# Editing a nanobody against a Taibaiella DUF4920 protein

A tyrosine on a helix stands out at this site on the DUF4920 domain-containing protein from Taibaiella. It offers a broad ring to pack against, on a surface that also includes a tryptophan, several leucines and many charged side chains.

Target sequence: MMKKIILCSLLSASFGVVPAMAQTATAVSQAKVYGTVAPPVKPYSTHRLATIMQGQQSATLQLVGMAKEVCQKEGCWMTVGMDKRDGYDVLVKVKDHAFVLPKDITGRQVVVSGVVTQKTLSVAEQKHYLEDAGASREAIAKITEPKQVYEMEAVGVAVN

Starting nanobody (VHH): QVQLVESGGGLVQPGGSLRLSCAASGFTLSGPVMGWFRQDPGKEREFVAALLILYGLTAYADSVKGRFTISRDNAKNTLYLQMNNPKPEDTAVYYCARRGEFSMSPRPEEYDYWGQGTQVTVSS

Co-folded model of the target and the binder:
Amino acid sequence: MMKKIILCSLLSASFGVVPAMAQTATAVSQAKVYGTVAPPVKPYSTHRLATIMQGQQSATLQLVGMAKEVCQKEGCWMTVGMDKRDGYDVLVKVKDHAFVLPKDITGRQVVVSGVVTQKTLSVAEQKHYLEDAGASREAIAKITEPKQVYEMEAVGVAVN
Amino acid sequence: QVQLVESGGGLVQPGGSLRLSCAASGFTLSGPVMGWFRQDPGKEREFVAALLILYGLTAYADSVKGRFTISRDNAKNTLYLQMNNPKPEDTAVYYCARRGEFSMSPRPEEYDYWGQGTQVTVSS
């Protein structure tokens, strides 16, 4: 296993960031910010994505939820979902590895800015996951329907 | 620190049932994949079941399919193994494990966190 030293580019945005200082007086005044975060206008909870994404493959938006799992290897992804409710988790990946997520934010509320993409997890893809696990032919045959999933590429994350 | 603690083991009669629990502390019980393994003394750990959490997909070793069920209760941060109709050959130490990749695997070396195990004994 190769360990990479991740250089988090802490861009000191002191040049022309008067709006960034004004952001400290907003609803996220105590949040730590990673990447590029627009002011929160209408962040959506993950359970709303099915309605919001009707009829479109992608949308630029802000997503609010609980960070449930964070990649402990390089901090490149997390899952974000509803507190104490299953079925609404979204895989959030850091766009182009532009920043690194802190590894200790599980259970914290986050606001993610970026692009959500609607994907159909095909029967074949689901079967492939089961085949990789060594599942029986009978278990694999029970996969008969595609599954709708959402993934997000984050350009910024605010951790509250 | 991530800790996984198994419980619920013990003596069970063939044809009975037993539910194992795996409680996580320090982290939400998440990871793209959670698994159950078992081990006889002097042997390699053997795959029992896996759950790909994000997609809700489950996989089982042939030796336990139809009898064992892996599940998770997110509100309790707990992974379960429901063992129905256990057989004497199911006697082993059972381990809960986590894998940080989006692919289920039957290979124990691909799991990065392990509990300390709980003994299950199925009387003959």

Numbering runs sequentially along each chain, without an antibody scheme. All structures and binding effects described here are computed, and none was measured in a laboratory.

In the starting design, our initial running best, the binder's CDR1 loop lies by target K68 and E69. CDR2 and CDR3 meet at the target's tyrosine, Y129, and CDR3 also reaches its W77.

## S30T/R98N/P106E

What happens when CDR1 gains a methyl group and CDR3 becomes more negative?

Prediction: The mutant is a far poorer predicted binder. Binder R98 had a salt bridge to target E69, P106 rested on target A133, and S30 made only glancing contact. No reliable pose emerges, so the missing bridge is just a plausible cause.

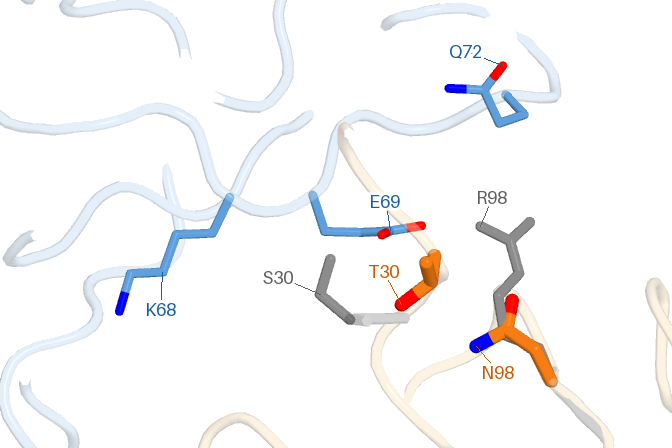
S30T and R98N overlaid on the earlier pose near target K68 and E69, with old side chains gray, new ones orange and target residues blue. The close-ups each come from a single predicted structure, whose polar contacts are dashed; the discussion ignores those that don't recur across predictions.

## G31A/Y55H/R98Y

How does an edit in each loop fare?

Prediction: This makes a much poorer predicted binder, of uncertain placement. Binder G31's backbone and R98 both engaged target E69, while Y55 lay against target L121, Y129 and V149 and hydrogen-bonded to E151. Disturbing either patch could be responsible.

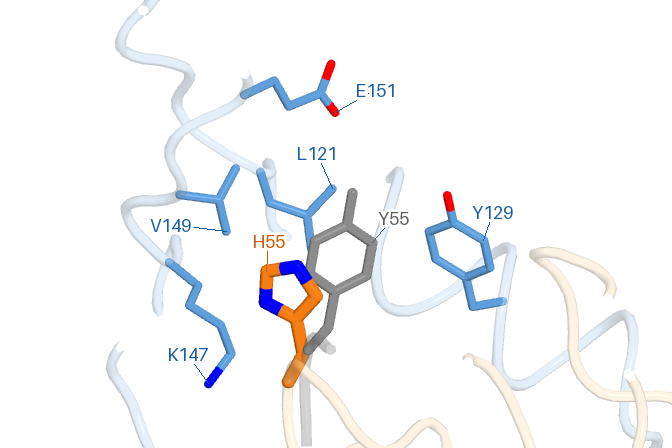
Y55H overlaid on the earlier pose among target L121, Y129, V149 and E151.

## L52Q/L57R/S103R

What if two CDR2 leucines turn polar and CDR3 gains an arginine?

Prediction: A far poorer predicted binder results. Both leucines covered target Y129, which binder S103 only grazed. Polar replacements may suit that ring badly, though there is no dependable pose to check.

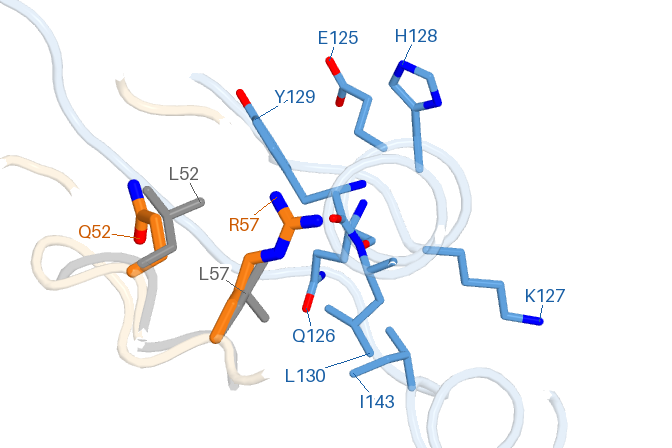
L52Q and L57R superimposed on the earlier pose beside target Q126, Y129 and L130.

## F27S/T58Y/M104V

What comes of removing a ring from CDR1, adding one to CDR2 and shortening a CDR3 side chain?

Prediction: The design becomes a much poorer predicted binder, with no settled pose. Binder F27 and T58 were peripheral, whereas M104 spanned target Y129, L130 and A133. Valine may lack the reach, but its effect is not isolated.

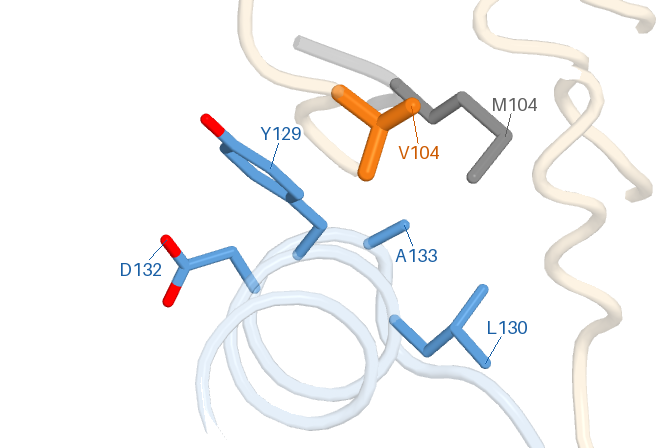
M104V beside target Y129, L130 and A133.

## G31Y/M104V/P106K

How does that valine do alongside a new tyrosine and lysine?

Prediction: This mutant is a poorer predicted binder. Binder G31's backbone bonded to target E69, and M104 and P106 sat against target A133. Tyrosine might crowd the close approach that glycine allows, although the new arrangement is unclear.

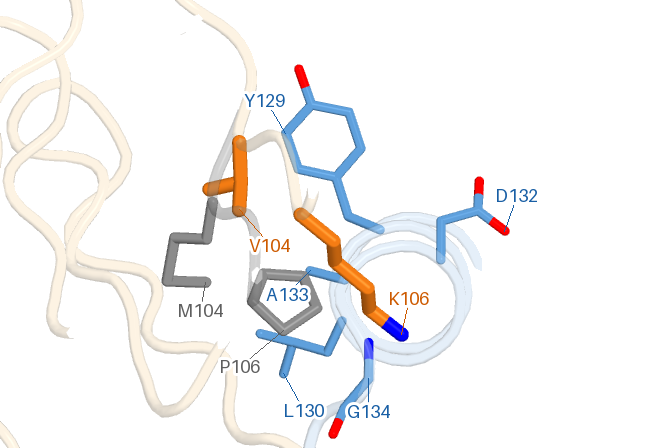
M104V and P106K near target Y129, D132 and A133.

## Y55H/R98K

Can histidine stand in for tyrosine, and lysine for arginine?

Prediction: Together they give a far poorer predicted binder that cannot be placed reliably. Histidine may fall short of target E151, and lysine keeps the charge but lacks arginine's forked tip for pairing with target E69. Either could matter.

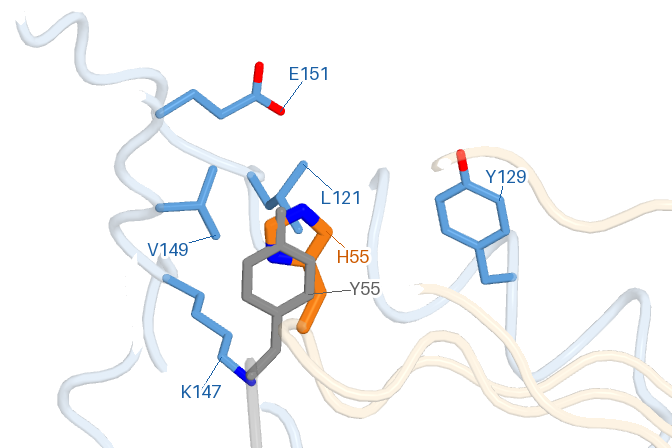
Y55H with target L121, Y129, V149 and E151.

## Y55H/L57Y/T58D

What does reworking CDR2 alone do?

Prediction: It yields a much poorer predicted binder. Binder Y55 and L57 both leaned on target Y129, while T58 skimmed target L130. The edits may spoil this largely nonpolar fit, but the new contacts are unresolved.

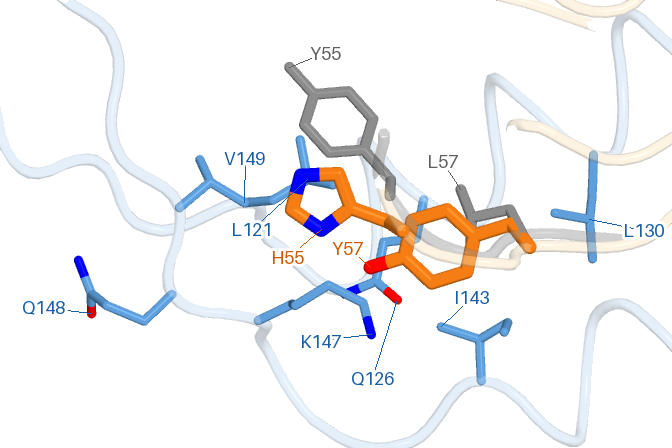
Y55H and L57Y laid over the earlier pose near target L121, Q126 and V149.

## G31Y/F102L

Suppose CDR1 gains an aromatic ring while CDR3 gives one up?

Prediction: The outcome is a far poorer predicted binder without a trustworthy pose. Binder F102 nestled against target W77 and L91, and leucine lacks its flat face. Added bulk beside target E69 is another possible cause.

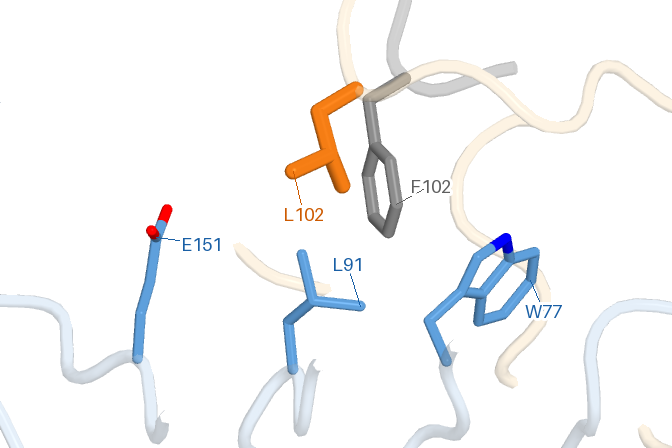
F102L next to target W77 and L91.

## F102Y

What difference does one hydroxyl in CDR3 make?

Prediction: It is enough to make a much poorer predicted binder. The hydrophobic patch at target W77 and L91 may have no room or partner for a polar tip. That remains an inference, since the mutant's position is uncertain.

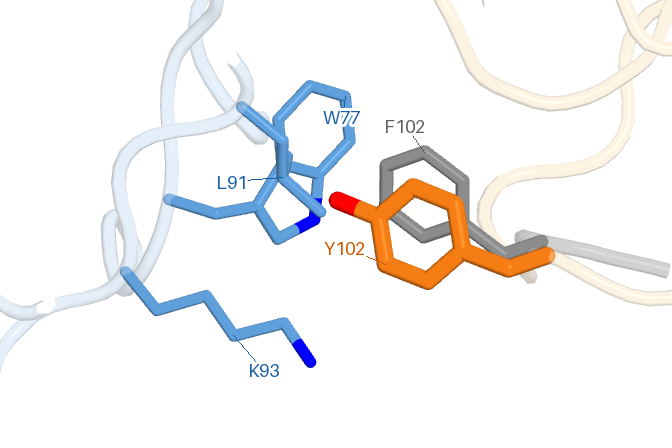
F102Y alongside target W77, L91 and K93.

## F27I

How does CDR1 respond to isoleucine in place of phenylalanine?

Prediction: The mutant is about as good a predicted binder, and the running best stays unchanged. Binder F27 brushed target T106, and I27 brushes target E69. Such marginal contact fits the lack of effect.

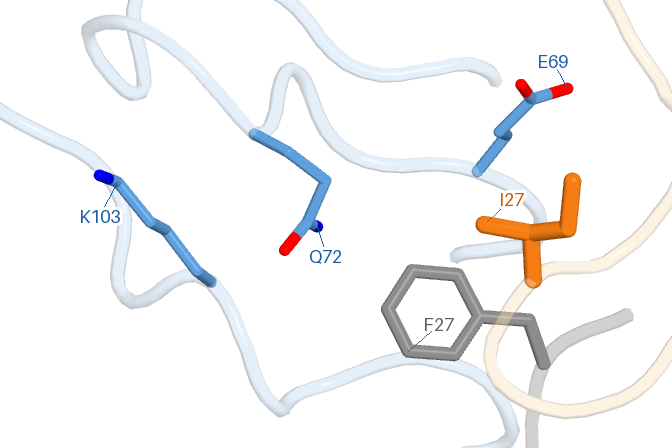
F27I near target E69, Q72 and K103.

## T28E/L57I/S103L

What about an acid in CDR1, an isomer swap in CDR2 and a leucine in CDR3?

Prediction: The combination is a far poorer predicted binder, with its pose in doubt. Binder T28 lay against target K68, L57 against Q126 and Y129, and S103 hardly touched. Isoleucine's earlier branching could hinder packing on the helix, but the edits cannot be separated.

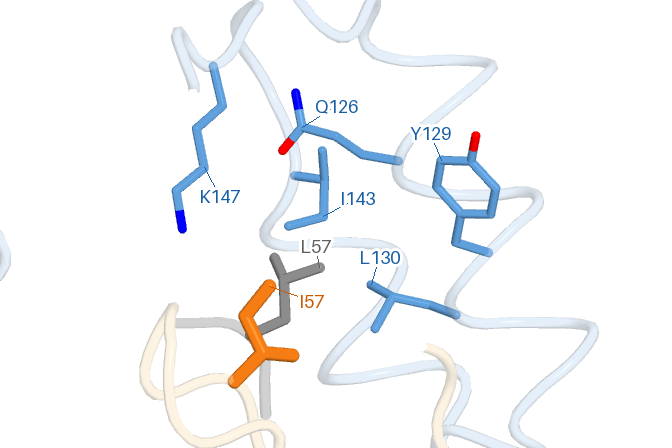
L57I beside target Q126, Y129 and L130.

## L57Y/F102Q/P106F

What if rings arrive at two positions and leave a third?

Prediction: We get a much poorer predicted binder and no clear pose. The original side chains rested on target Y129, W77 and A133, respectively. Polar glutamine seems ill suited to W77, and either new ring might crowd the helix.

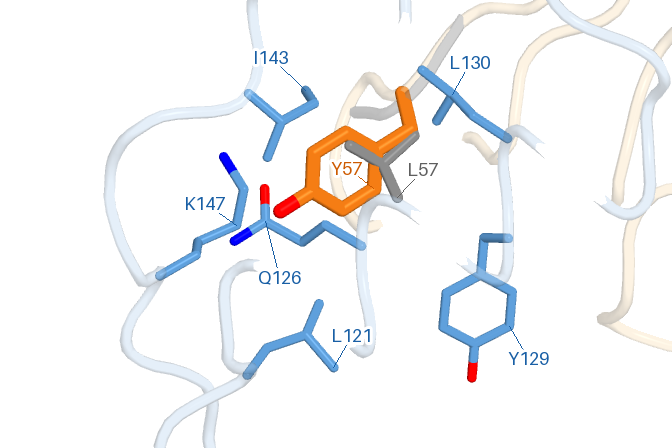
L57Y superimposed on the earlier pose by target Q126, Y129 and L130.

## Y55D

Can aspartate take over from this CDR2 tyrosine?

Prediction: Alone, this edit produces a far poorer predicted binder. Its placement is unreliable, but chemistry suggests two costs: the ring covering target L121, Y129 and V149 disappears, and a negative charge would sit near target E151.

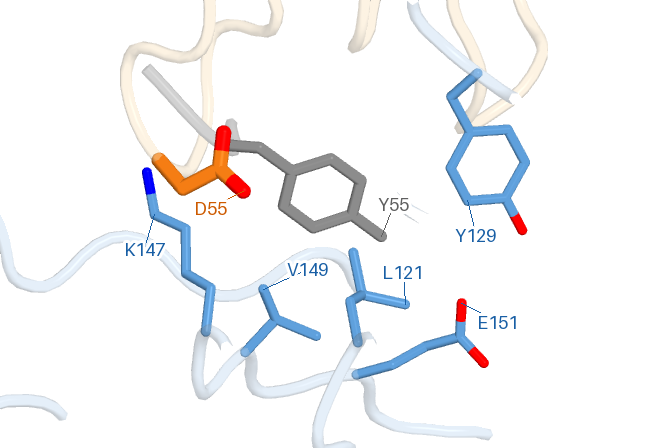
Y55D among target L121, Y129, V149 and E151.

## L57T

How does a small, polar threonine fare in CDR2?

Prediction: The mutant is a much poorer predicted binder, lacking a convincing pose. Binder L57 packed against target Q126 and Y129. Since mutants carrying arginine, tyrosine or isoleucine here also lose ground, albeit with other edits, leucine's particular shape may matter.

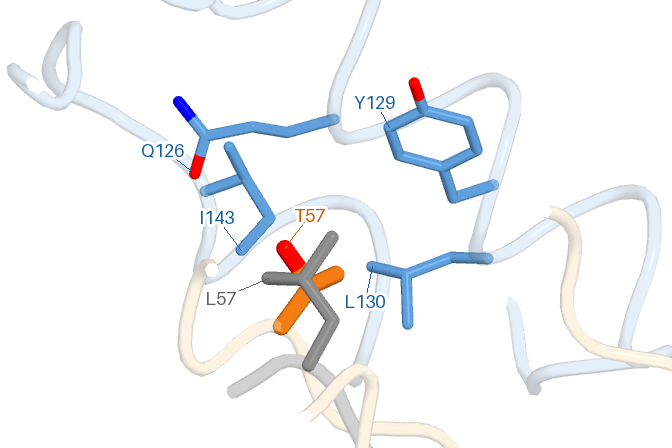
L57T facing target Q126, Y129 and L130.

## L54I

What does moving a branch point in CDR2 do?

Prediction: It gives a better predicted binder, and L54I enters the running best. Binder I54 packs against target D89 as leucine did, while neighboring Y55 gains a hydrogen bond to target K119. Isoleucine may subtly reposition the loop.

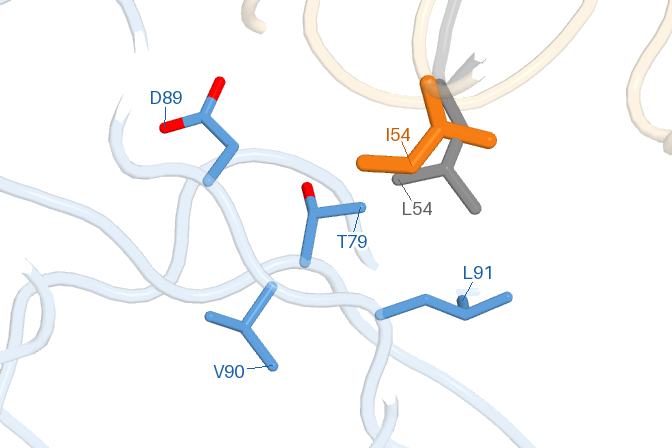
L54I by target T79, D89, V90 and L91.

## F27I/S105D

What happens when F27I is paired with an acid in CDR3?

Prediction: The pair makes a better predicted binder, and both edits are carried forward. Binder position 27 now packs against target E69 with either side chain, and position 105 still only grazes target D132. Binder S30 loses a hydrogen bond to target D89, and M104 loses touch with target L130. These contacts do not explain the gain.

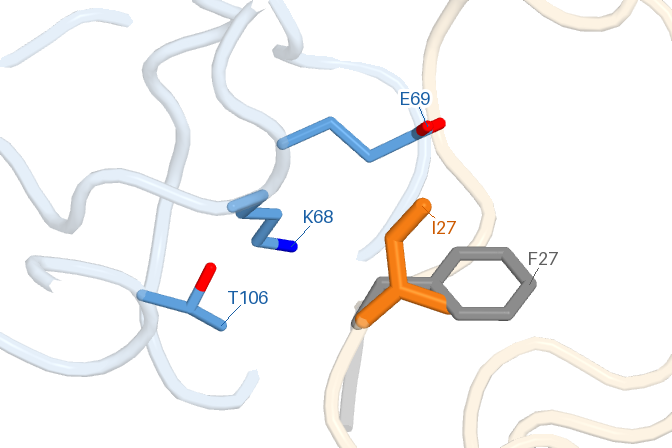
F27I with target K68, E69 and T106.

## T28R/M104L/D105K

How do two positive side chains and a methionine-to-leucine swap play out?

Prediction: This mutant is a better predicted binder and becomes the running best. In CDR1, T28 had packing and a backbone hydrogen bond with target K68. R28 gives up that bond but stretches across target M66, K68 and T106, forming a salt bridge with D83 and a hydrogen bond to its backbone. Those gains may offset the nearby positive charge of K68.

In CDR3, L104 keeps methionine's contacts with target Y129 and A133. K105 packs against target D132, a more natural partner for lysine than for aspartate. Elsewhere, binder S30 gains packing on target T79 and recovers its bond to D89, while binder N74 bonds to target K68. No single edit can claim the credit.

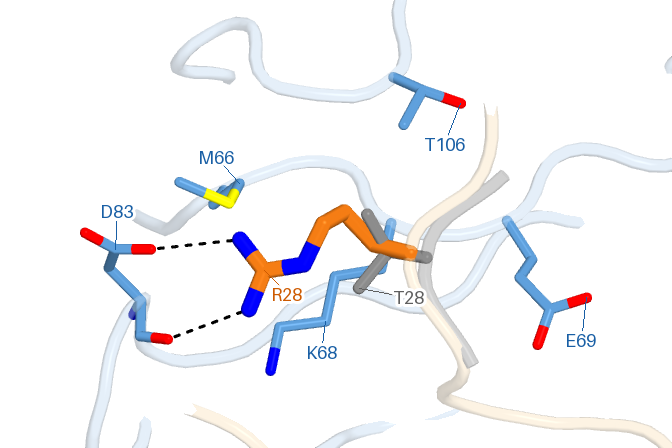
T28R amid target M66, K68, D83 and T106.

## The design with F27I/T28R/L54I/M104L/S105K

The overall best is a far better predicted binder than the start, with a confidently modelled interface.

Final sequence: QVQLVESGGGLVQPGGSLRLSCAASGIRLSGPVMGWFRQDPGKEREFVAALLIIYGLTAYADSVKGRFTISRDNAKNTLYLQMNNPKPEDTAVYYCARRGEFSLKPRPEEYDYWGQGTQVTVSS

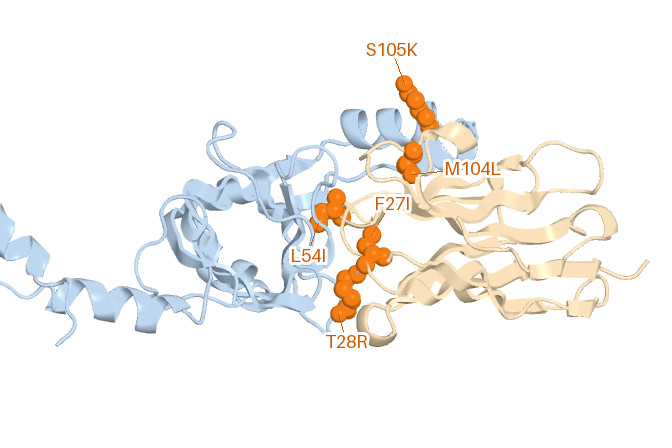
The whole final complex, with the target pale blue, the binder pale orange and side chains that differ from the start as orange spheres.

## What this target wants

The predictions favor a precisely shaped hydrophobic center. The clearest evidence is for binder Y55, which covers target L121, Y129 and V149 and bonds to K119 and E151; binder L57, against target Q126 and Y129; and binder F102, against target W77 and L91. Binder L52 and either leucine or methionine at 104 complete the packing around Y129. At binder position 54, isoleucine is preferred to leucine, the only gain traced to one edit.

Around that center, the favored design matches charges: binder R98 with target E69, E101 with K73, R28 with D83 and K105 near D132. The binder's framework adds K65 and R72, paired with target E138 and D86. None of these pairings was tested alone.

The predictions argue against an acid at binder position 55, threonine at 57 and even an extra hydroxyl at 102. More tentatively, because the edits came in groups, they favor keeping G31, R98 and P106 and avoiding valine at 104.